The target is a tetratricopeptide repeat protein from Alistipes.

Target sequence: MGDPADLVALIDAAIESNPENVDLWFGRGRIFFALKQYDESIASFRKVVELKPDLFEGNYYLGVFYTIKADEMNKVMNEKQYSSQAAYDADLKAANAVYMEAIPWFEKAHELKADDFNTLDMLKQLCFRLRDEPGIQEKYDKYFPLWKAAKGE

Starting minibinder sequence: MSVKELIEKLKKAKTMDEAMEIAQETADLAEEEYEEKGELTEEEFTNTFIHVLAILELKGYPGKAANEESDAFIDSLFKRYMRVKSR

A model of the two together, with the target as the first chain:
Amino acid sequence: MGDPADLVALIDAAIESNPENVDLWFGRGRIFFALKQYDESIASFRKVVELKPDLFEGNYYLGVFYTIKADEMNKVMNEKQYSSQAAYDADLKAANAVYMEAIPWFEKAHELKADDFNTLDMLKQLCFRLRDEPGIQEKYDKYFPLWKAAKGE
Amino acid sequence: MSVKELIEKLKKAKTMDEAMEIAQETADLAEEEYEEKGELTEEEFTNTFIHVLAILELKGYPGKAANEESDAFIDSLFKRYMRVKSR
């Protein structure tokens, strides 16, 4: 059988032969996500959306992967003991910056599939979390009613 | 048939339809052995899905005829992996 690294090498060789094949970049991103190498997964999906900017799944998963990266940063913070408020605030700001990266990708996904509940659910949750950031309360006010209508409440 | 044996069978599949059938069987067995029986470790479960996803991508890569149906199938397997890992 094989080391997952061998599979990445095979996909990278195929990409070298056909660097504009979106499916290969998609596959690369999925593999790196499963390996918990989120920066490599994000880099692969940024290539997917570069090649096909109107592909719903590319935009949606890019938003998901930024969110999961930030979730892991937040998880590390919750397990850490801080010697100062300034150290905590810096880590919080860094995690929130990564959450902020997810929003425009989910916004594009919503434009591509206006009725996709998972996209609305992610936007509603992110905007609520980040509501103190400039401009985000307005986005929450936009997406929450759409989310509520799609949920069927 | 073990998950490792199914992966070797998957590598040898001659058509995308055959590959998708074997991949489904592999995913079903891996989920059963990981979640229900505790016979796979988290690493073994993850490696199984990495192999399934990568092999399907590589088999689909040369042909345009496998793109939309196989893309949807591969995406469904990835979503399945994510759901299991979130439990």
């Amino acid at each position: 059988m094989g080391d997952p690294a061998d599979l990445v090498a095979l996909i990278d060789a195929a990409i070298e032969s056909n660097p504009e094949n979106v499916d290969l970049w998609f596959g690369r991103g999925r593999i790196f996500f499963a390996l918990k190498q989120y920066d490599e997964s994000i880099a692969s999906f940024r290539k997917v959306v570069e090649l096909k900017p109107d592909l719903f799944e590319g935009n949606y998963y890019l938003g998901v992967f930024y969110t999961i990266k930030a979730d892991e940063m937040n998880k590390v913070m919750n397990e850490k003991q801080y010697s100062s408020q300034a150290a905590y605030d810096a880590d919080l700001k860094a995690a929130n910056a990564v959450y902020m990266e997810a929003i425009p990708w989910f916004e594009k996904a919503h434009e591509l599939k206006a009725d996709d509940f998972n996209t609305l659910d992610m936007l509603k949750q992110l905007c609520f979390r980040l509501r103190d950031e400039p401009g985000i309360q307005e986005k929450y006010d936009k997406y929450f009613p759409l989310w509520k209508a799609a949920k069927g409440e | 048939m073990s998950v490792k044996e199914l992966i070797e069978k998957l590598k040898k599949a001659k058509t995308m339809d055959e590959a998708m059938e074997i991949a489904q069987e592999t995913a079903d067995l891996a989920e059963e052995e990981y979640e229900e029986k505790g016979e796979l470790t988290e690493e073994e479960f993850t490696n199984t899905f990495i192999h399934v996803l990568a092999i399907l991508e590589l088999k689909g890569y040369p042909g345009k005829a496998a793109n939309e149906e196989s893309d949807a199938f591969i995406d469904s397997l990835f979503k399945r992996y994510m759901r299991v890992k979130s439990r």

All structures and binding changes here come from computational prediction, and none is measured.

## Mutant 1: N47D+Y61F

With N47D+Y61F, engagement with the target likely fades sharply. Binder N47, on helix 3, rests against target P4, whereas aspartate contacts M1 instead. The binder's loop residue Y61 lies against target A14, N18 and L24, but phenylalanine, lacking only the hydroxyl, finds no lasting contact. Binder I50 also loses target P4, and binder A54 loses I31. Either replacement could be responsible.

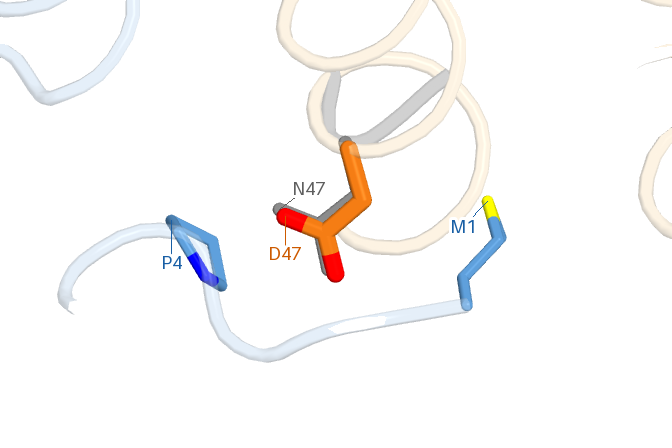
N47D near target M1 and P4, with the old side chain gray, the new one orange and target residues blue. Here and below, any dashes link polar atoms that lie close in one sampled model; the text counts only contacts that most of the models share.

## Mutant 2: E57H+G60M

The calculations indicate that E57H+G60M favors complex formation. On helix 3, binder E57 forms a salt bridge with target R30 and touches G27. Histidine trades that bridge for hydrogen bonds to R30 and D23, including the D23 backbone, and fits against D23, F26 and G27. Methionine reaches target D23, where glycine offers no side chain. The broader coverage plausibly outweighs the lost ion pairs, which include binder E42 with target K36. Both replacements enter the reference.

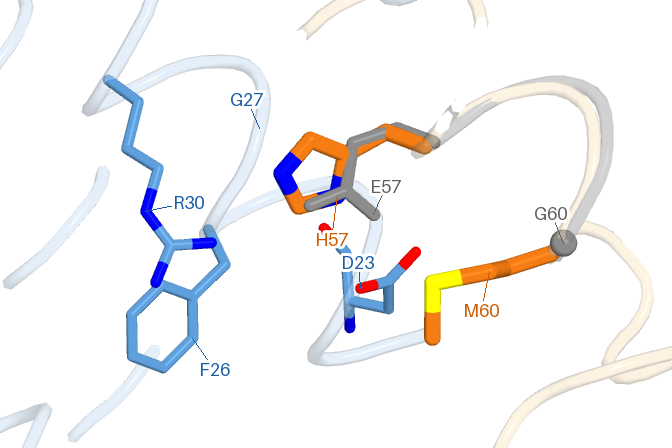
E57H+G60M with target D23, F26, G27 and R30.

## Mutant 3: K4E+H51N

Following K4E+H51N, the binder is predicted to bind more strongly. On helix 1, binder K4 only grazes target M1, while glutamate settles against it. On helix 3, N51 keeps the histidine's contacts with target M1, G2 and L7 and restores a hydrogen bond to the G2 backbone, present at the start but missing in the reference. Either may help secure the target's N-terminal end, and both are carried forward.

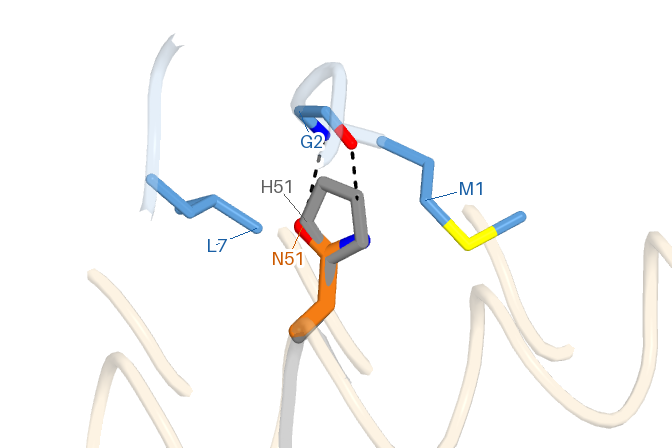
H51N with target M1, G2 and L7.

## Mutant 4: N47L+F78W

N47L+F78W lowers predicted affinity substantially. Binder L47 retains the asparagine's contacts with target M1 and P4, and W78, on helix 4, meets the same target residues as phenylalanine: R30, F33, Y61 and F65. However, binder I50 loses target P4 and binder H57 loses contacts with D23. The larger indole may shift the helices, though the leucine could also be at fault.

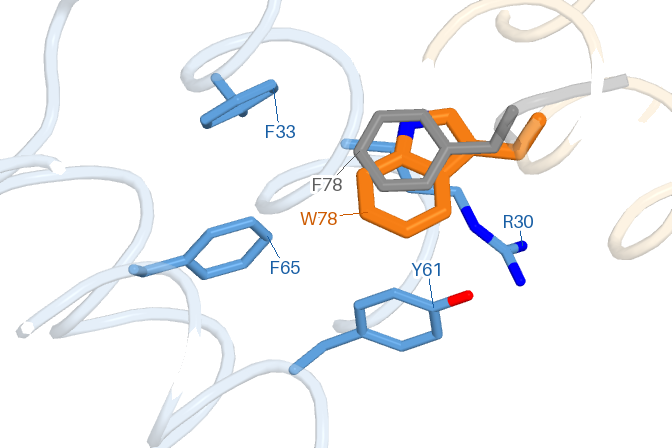
F78W with target R30, F33, Y61 and F65.

## Mutant 5: F78Y+K79V

In the F78Y+K79V mutant, the modelled interaction is greatly weakened, and the binder cannot be placed reliably. Tyrosine adds a hydroxyl to a ring that sits among the target's aromatics, where it may lack a partner. Binder K79 only brushes target Y61, but valine is a poor helix former and could unsettle helix 4.

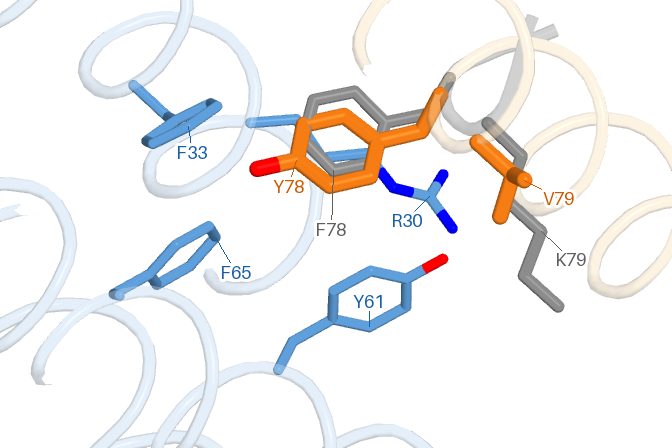
F78Y+K79V with target R30, F33, Y61 and F65.

## Mutant 6: D75I+F78E

Engagement likely falls steeply with D75I+F78E, leaving no trustworthy arrangement of the complex. Binder D75, on helix 4, pairs with target R30 and hydrogen bonds to target Y61. Isoleucine can do neither, although it removes a charge near the target's own E57. Glutamate at 78 meanwhile brings an acid to a largely aromatic patch.

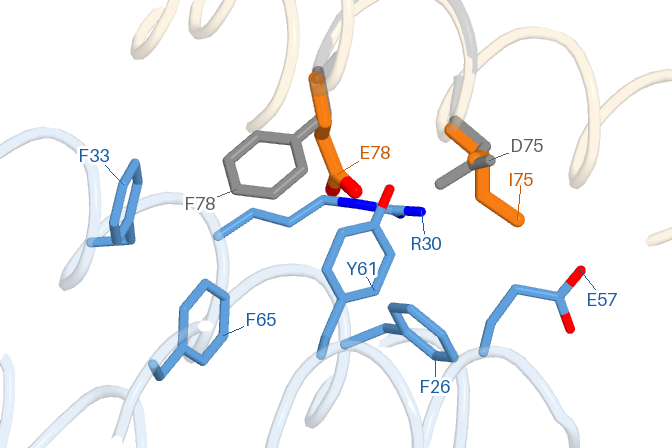
D75I+F78E laid onto the earlier design's pose, with target F26, R30, F33, E57, Y61 and F65.

## Mutant 7: E4D+F78Q

By calculation, E4D+F78Q strongly disfavors complex formation. The shorter binder D4 scarcely reaches target M1. Binder Q78 gains a hydrogen bond to target R30 and stays against target Y61, but gives up F33 and F65. A polar bond seems a poor exchange for that aromatic packing, although the effect of F78Q is not isolated.

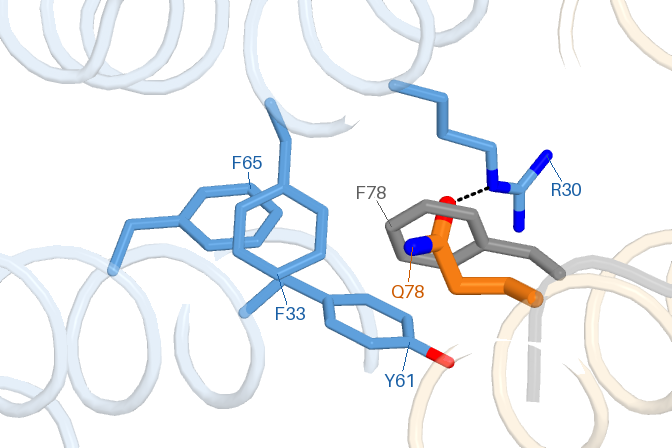
F78Q with target R30, F33, Y61 and F65.

## Mutant 8: I50K+Y81I

After I50K+Y81I, the binder is expected to bind far more weakly, and its placement becomes uncertain. Binder I50, on helix 3, nestles among target P4, I31, A34 and L35, a nonpolar surface where a lysine charge is probably costly to bury. Y81I also removes the helix 4 ring that lies against target A34.

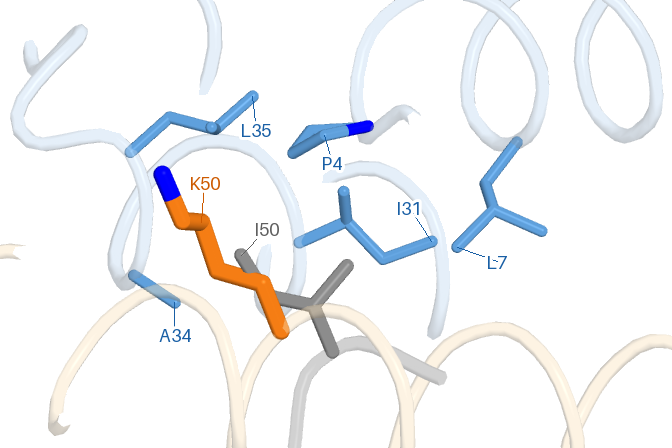
I50K with target P4, L7, I31, A34 and L35.

## Mutant 9: T46V+F78Q

T46V+F78Q cuts predicted affinity severely, and no dependable binding mode emerges. Binder T46, on helix 3, contacts target A34, and valine keeps its shape while dropping the hydroxyl. F78Q again removes the ring from the target's aromatic patch. Both mutants carrying it fare poorly, which points to the glutamine without clearing the valine.

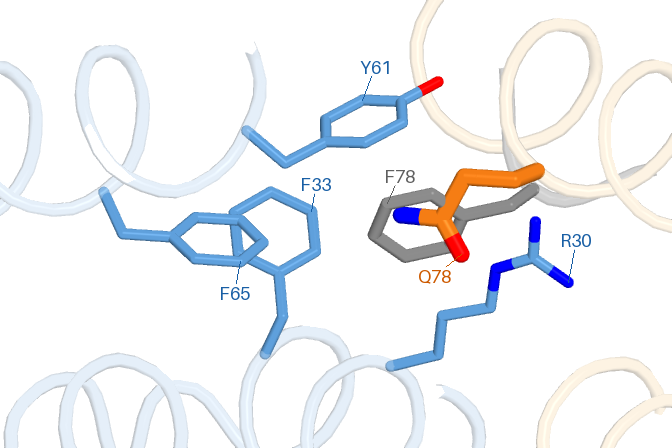
F78Q with target R30, F33, Y61 and F65.

## Mutant 10: E4N+H57K

In the E4N+H57K mutant, the computed interaction is much weaker. Binder N4 has only a marginal contact with target M1. Binder K57 makes a salt bridge with target D23, but loses F26 and the histidine's hydrogen bond to R30, and puts a positive charge beside that arginine. With opposite charges so close together on the target, a neutral, hydrogen-bonding ring may be the easier fit.

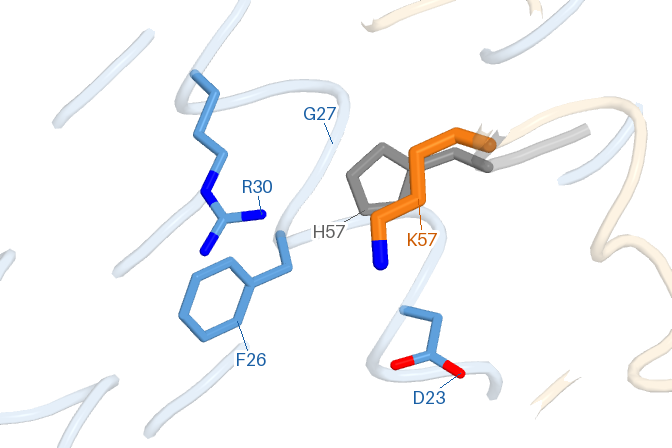
H57K with target D23, F26, G27 and R30.

## Mutant 11: L58M+I74W

The L58M+I74W mutant's engagement likely drops markedly, and the model settles on no convincing orientation. Binder L58, on helix 3, sits against target L10 and I11, and methionine is similarly nonpolar but more flexible. Binder I74, on helix 4, just skims target R30, and a tryptophan there may be too bulky. Without a reliable structure, that remains conjecture.

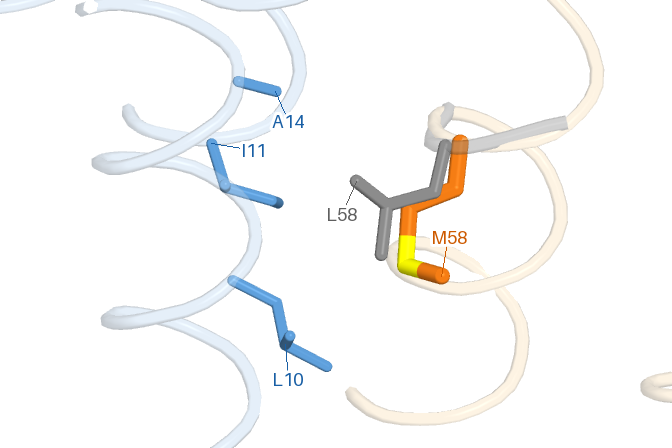
L58M laid onto the earlier design's pose, with target L10, I11 and A14.

## Mutant 12: E4Q+E42D

The calculations find E4Q+E42D roughly neutral toward complex formation, and the reference stays. Binder Q4 loosens the contact with target M1, and D42, on helix 3, loses the glutamate's faint contact with target K36. Both positions look peripheral, which suggests that the other replacements matter more in the E4D and E4N mutants.

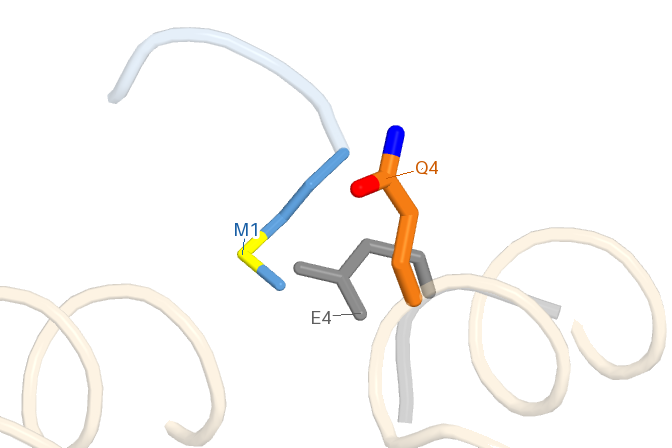
E4Q with target M1.

## Mutant 13: L58M+D71N

Following L58M+D71N, predicted binding is weaker. Binder M58 keeps target L10 and I11 and adds A14. On helix 4, N71 removes an acid from beside target D23 but hardly touches it, while binder H57 loses contacts with D23. These changes do not clearly explain the decline. Since the complex stays defined with M58 here, I74W probably contributes to the larger loss in mutant 11.

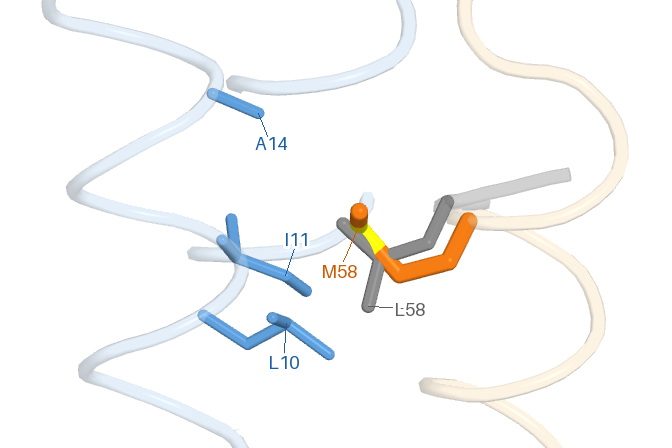
L58M with target L10, I11 and A14.

## Mutant 14: I74Y+D75V

I74Y+D75V greatly reduces expected affinity and leaves the docking unresolved. As in earlier mutants, binder position 74 receives a large aromatic near target R30, and position 75 loses the carboxylate that engages target R30 and Y61. Crowding and the missing polar bonds are both plausible causes.

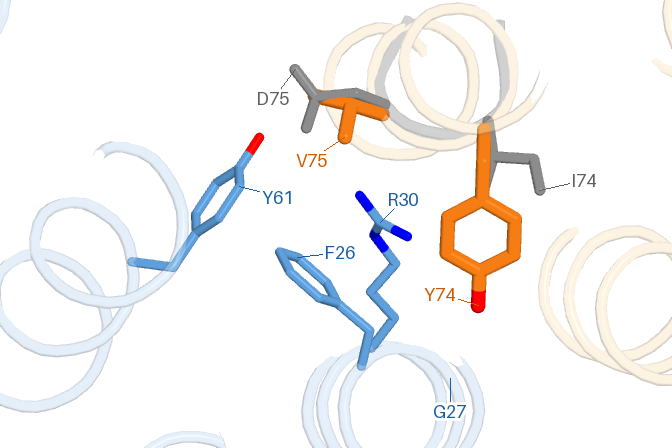
I74Y+D75V laid onto the earlier design's pose, with target F26, G27, R30 and Y61.

## Mutant 15: D71R+K85I

In the D71R+K85I mutant, the predicted interaction is strengthened. Binder D71 faces the like charge of target D23, whereas arginine lies against it and forms a salt bridge. Farther along helix 4, I85 lightly touches target F33, where lysine has no consistent contact. The charge reversal is the likelier contributor, though it is not tested alone. Binder H57 again loses its D23 contacts, so that loss need not be harmful in itself. Both replacements join the reference.

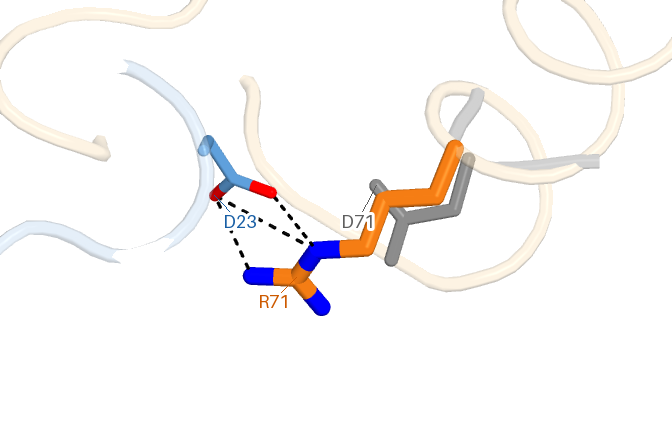
D71R with target D23.

## Mutant 16: T46P+F78L

With T46P+F78L, engagement likely diminishes a great deal. Binder P46 nearly loses target A34, and proline may distort helix 3. Binder L78 keeps target R30, F33 and Y61 but misses F65. Binder L53 and I74 gain contact with target R30, while binder E42 loses a salt bridge to K36 that has re-formed in the reference. Leucine may underfill the aromatic patch, but the proline clouds that reading.

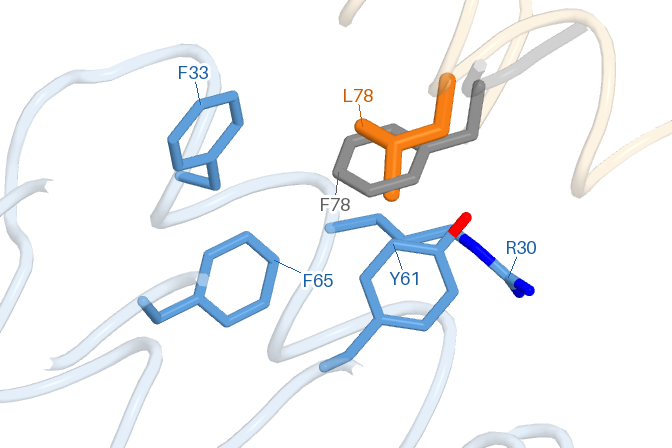
F78L with target R30, F33, Y61 and F65.

## Mutant 17: P62E+S86G

The calculations show P62E+S86G leaving complex formation about unchanged, so the reference stands. The binder's loop residue P62 grazes target N21, and glutamate makes no persistent contact. Position 86, on helix 4, stays off the target as either serine or glycine. Binder I50 loses target I31 at no evident cost.

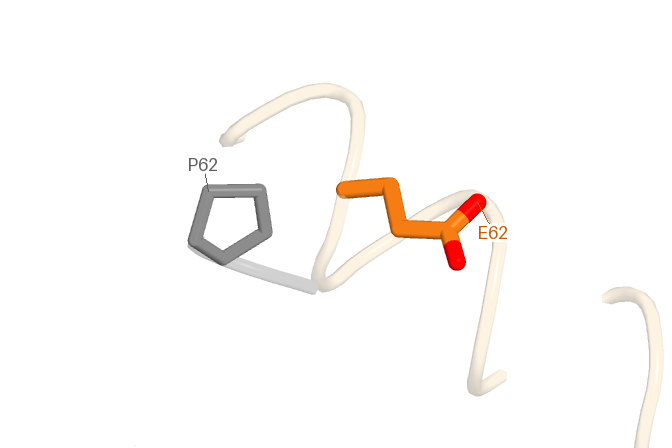
P62E, with the old binder laid onto the new pose and no target residue close enough to be drawn.

## What the target asks of a binder

The best design is mutant 15, carrying K4E+H51N+E57H+G60M+D71R+K85I. Its modelled interface is confident, and its predicted binding is far better than that of the start.

Final sequence: MSVEELIEKLKKAKTMDEAMEIAQETADLAEEEYEEKGELTEEEFTNTFINVLAILHLKMYPGKAANEESRAFIDSLFKRYMRVISR

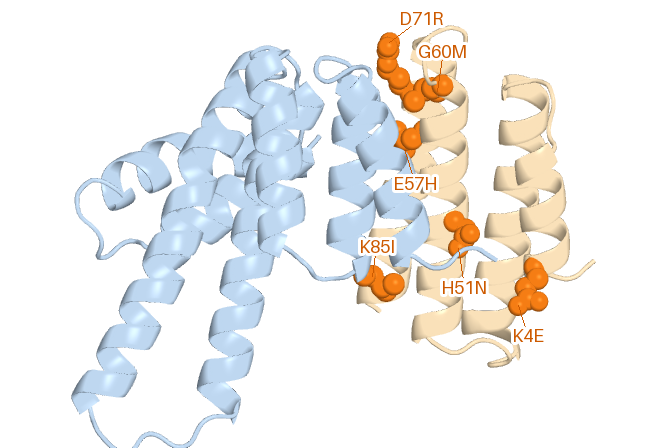
The final complex, with the target pale blue, the binder pale orange and side chains that differ from the start as orange spheres.

The predictions favor nonpolar side chains at binder I50, against target P4, I31, A34 and L35, and at L58, against L10 and I11. They favor phenylalanine at 78, among target R30, F33, Y61 and F65, with binder Y81 and M82 also covering F33. Every mutant that replaces F78 fares far worse, though each carries a second replacement.

The favored polar residues match their partners closely. Binder D75 engages target R30 and Y61, H57 hydrogen bonds to R30, and R71 pairs with D23, which M60 also covers. Binder N51 bonds to the target's G2 backbone. Retaining binder T46, N47 and Y61 is the cautious choice, while positions 4, 42, 62 and 86 tolerate at least some change.

The predictions argue against charge at binder positions 50 and 78, lysine at 57 beside target R30, bulky aromatics at 74 and nonpolar replacements at 75. Since replacements come in pairs throughout, each of these preferences is an inference.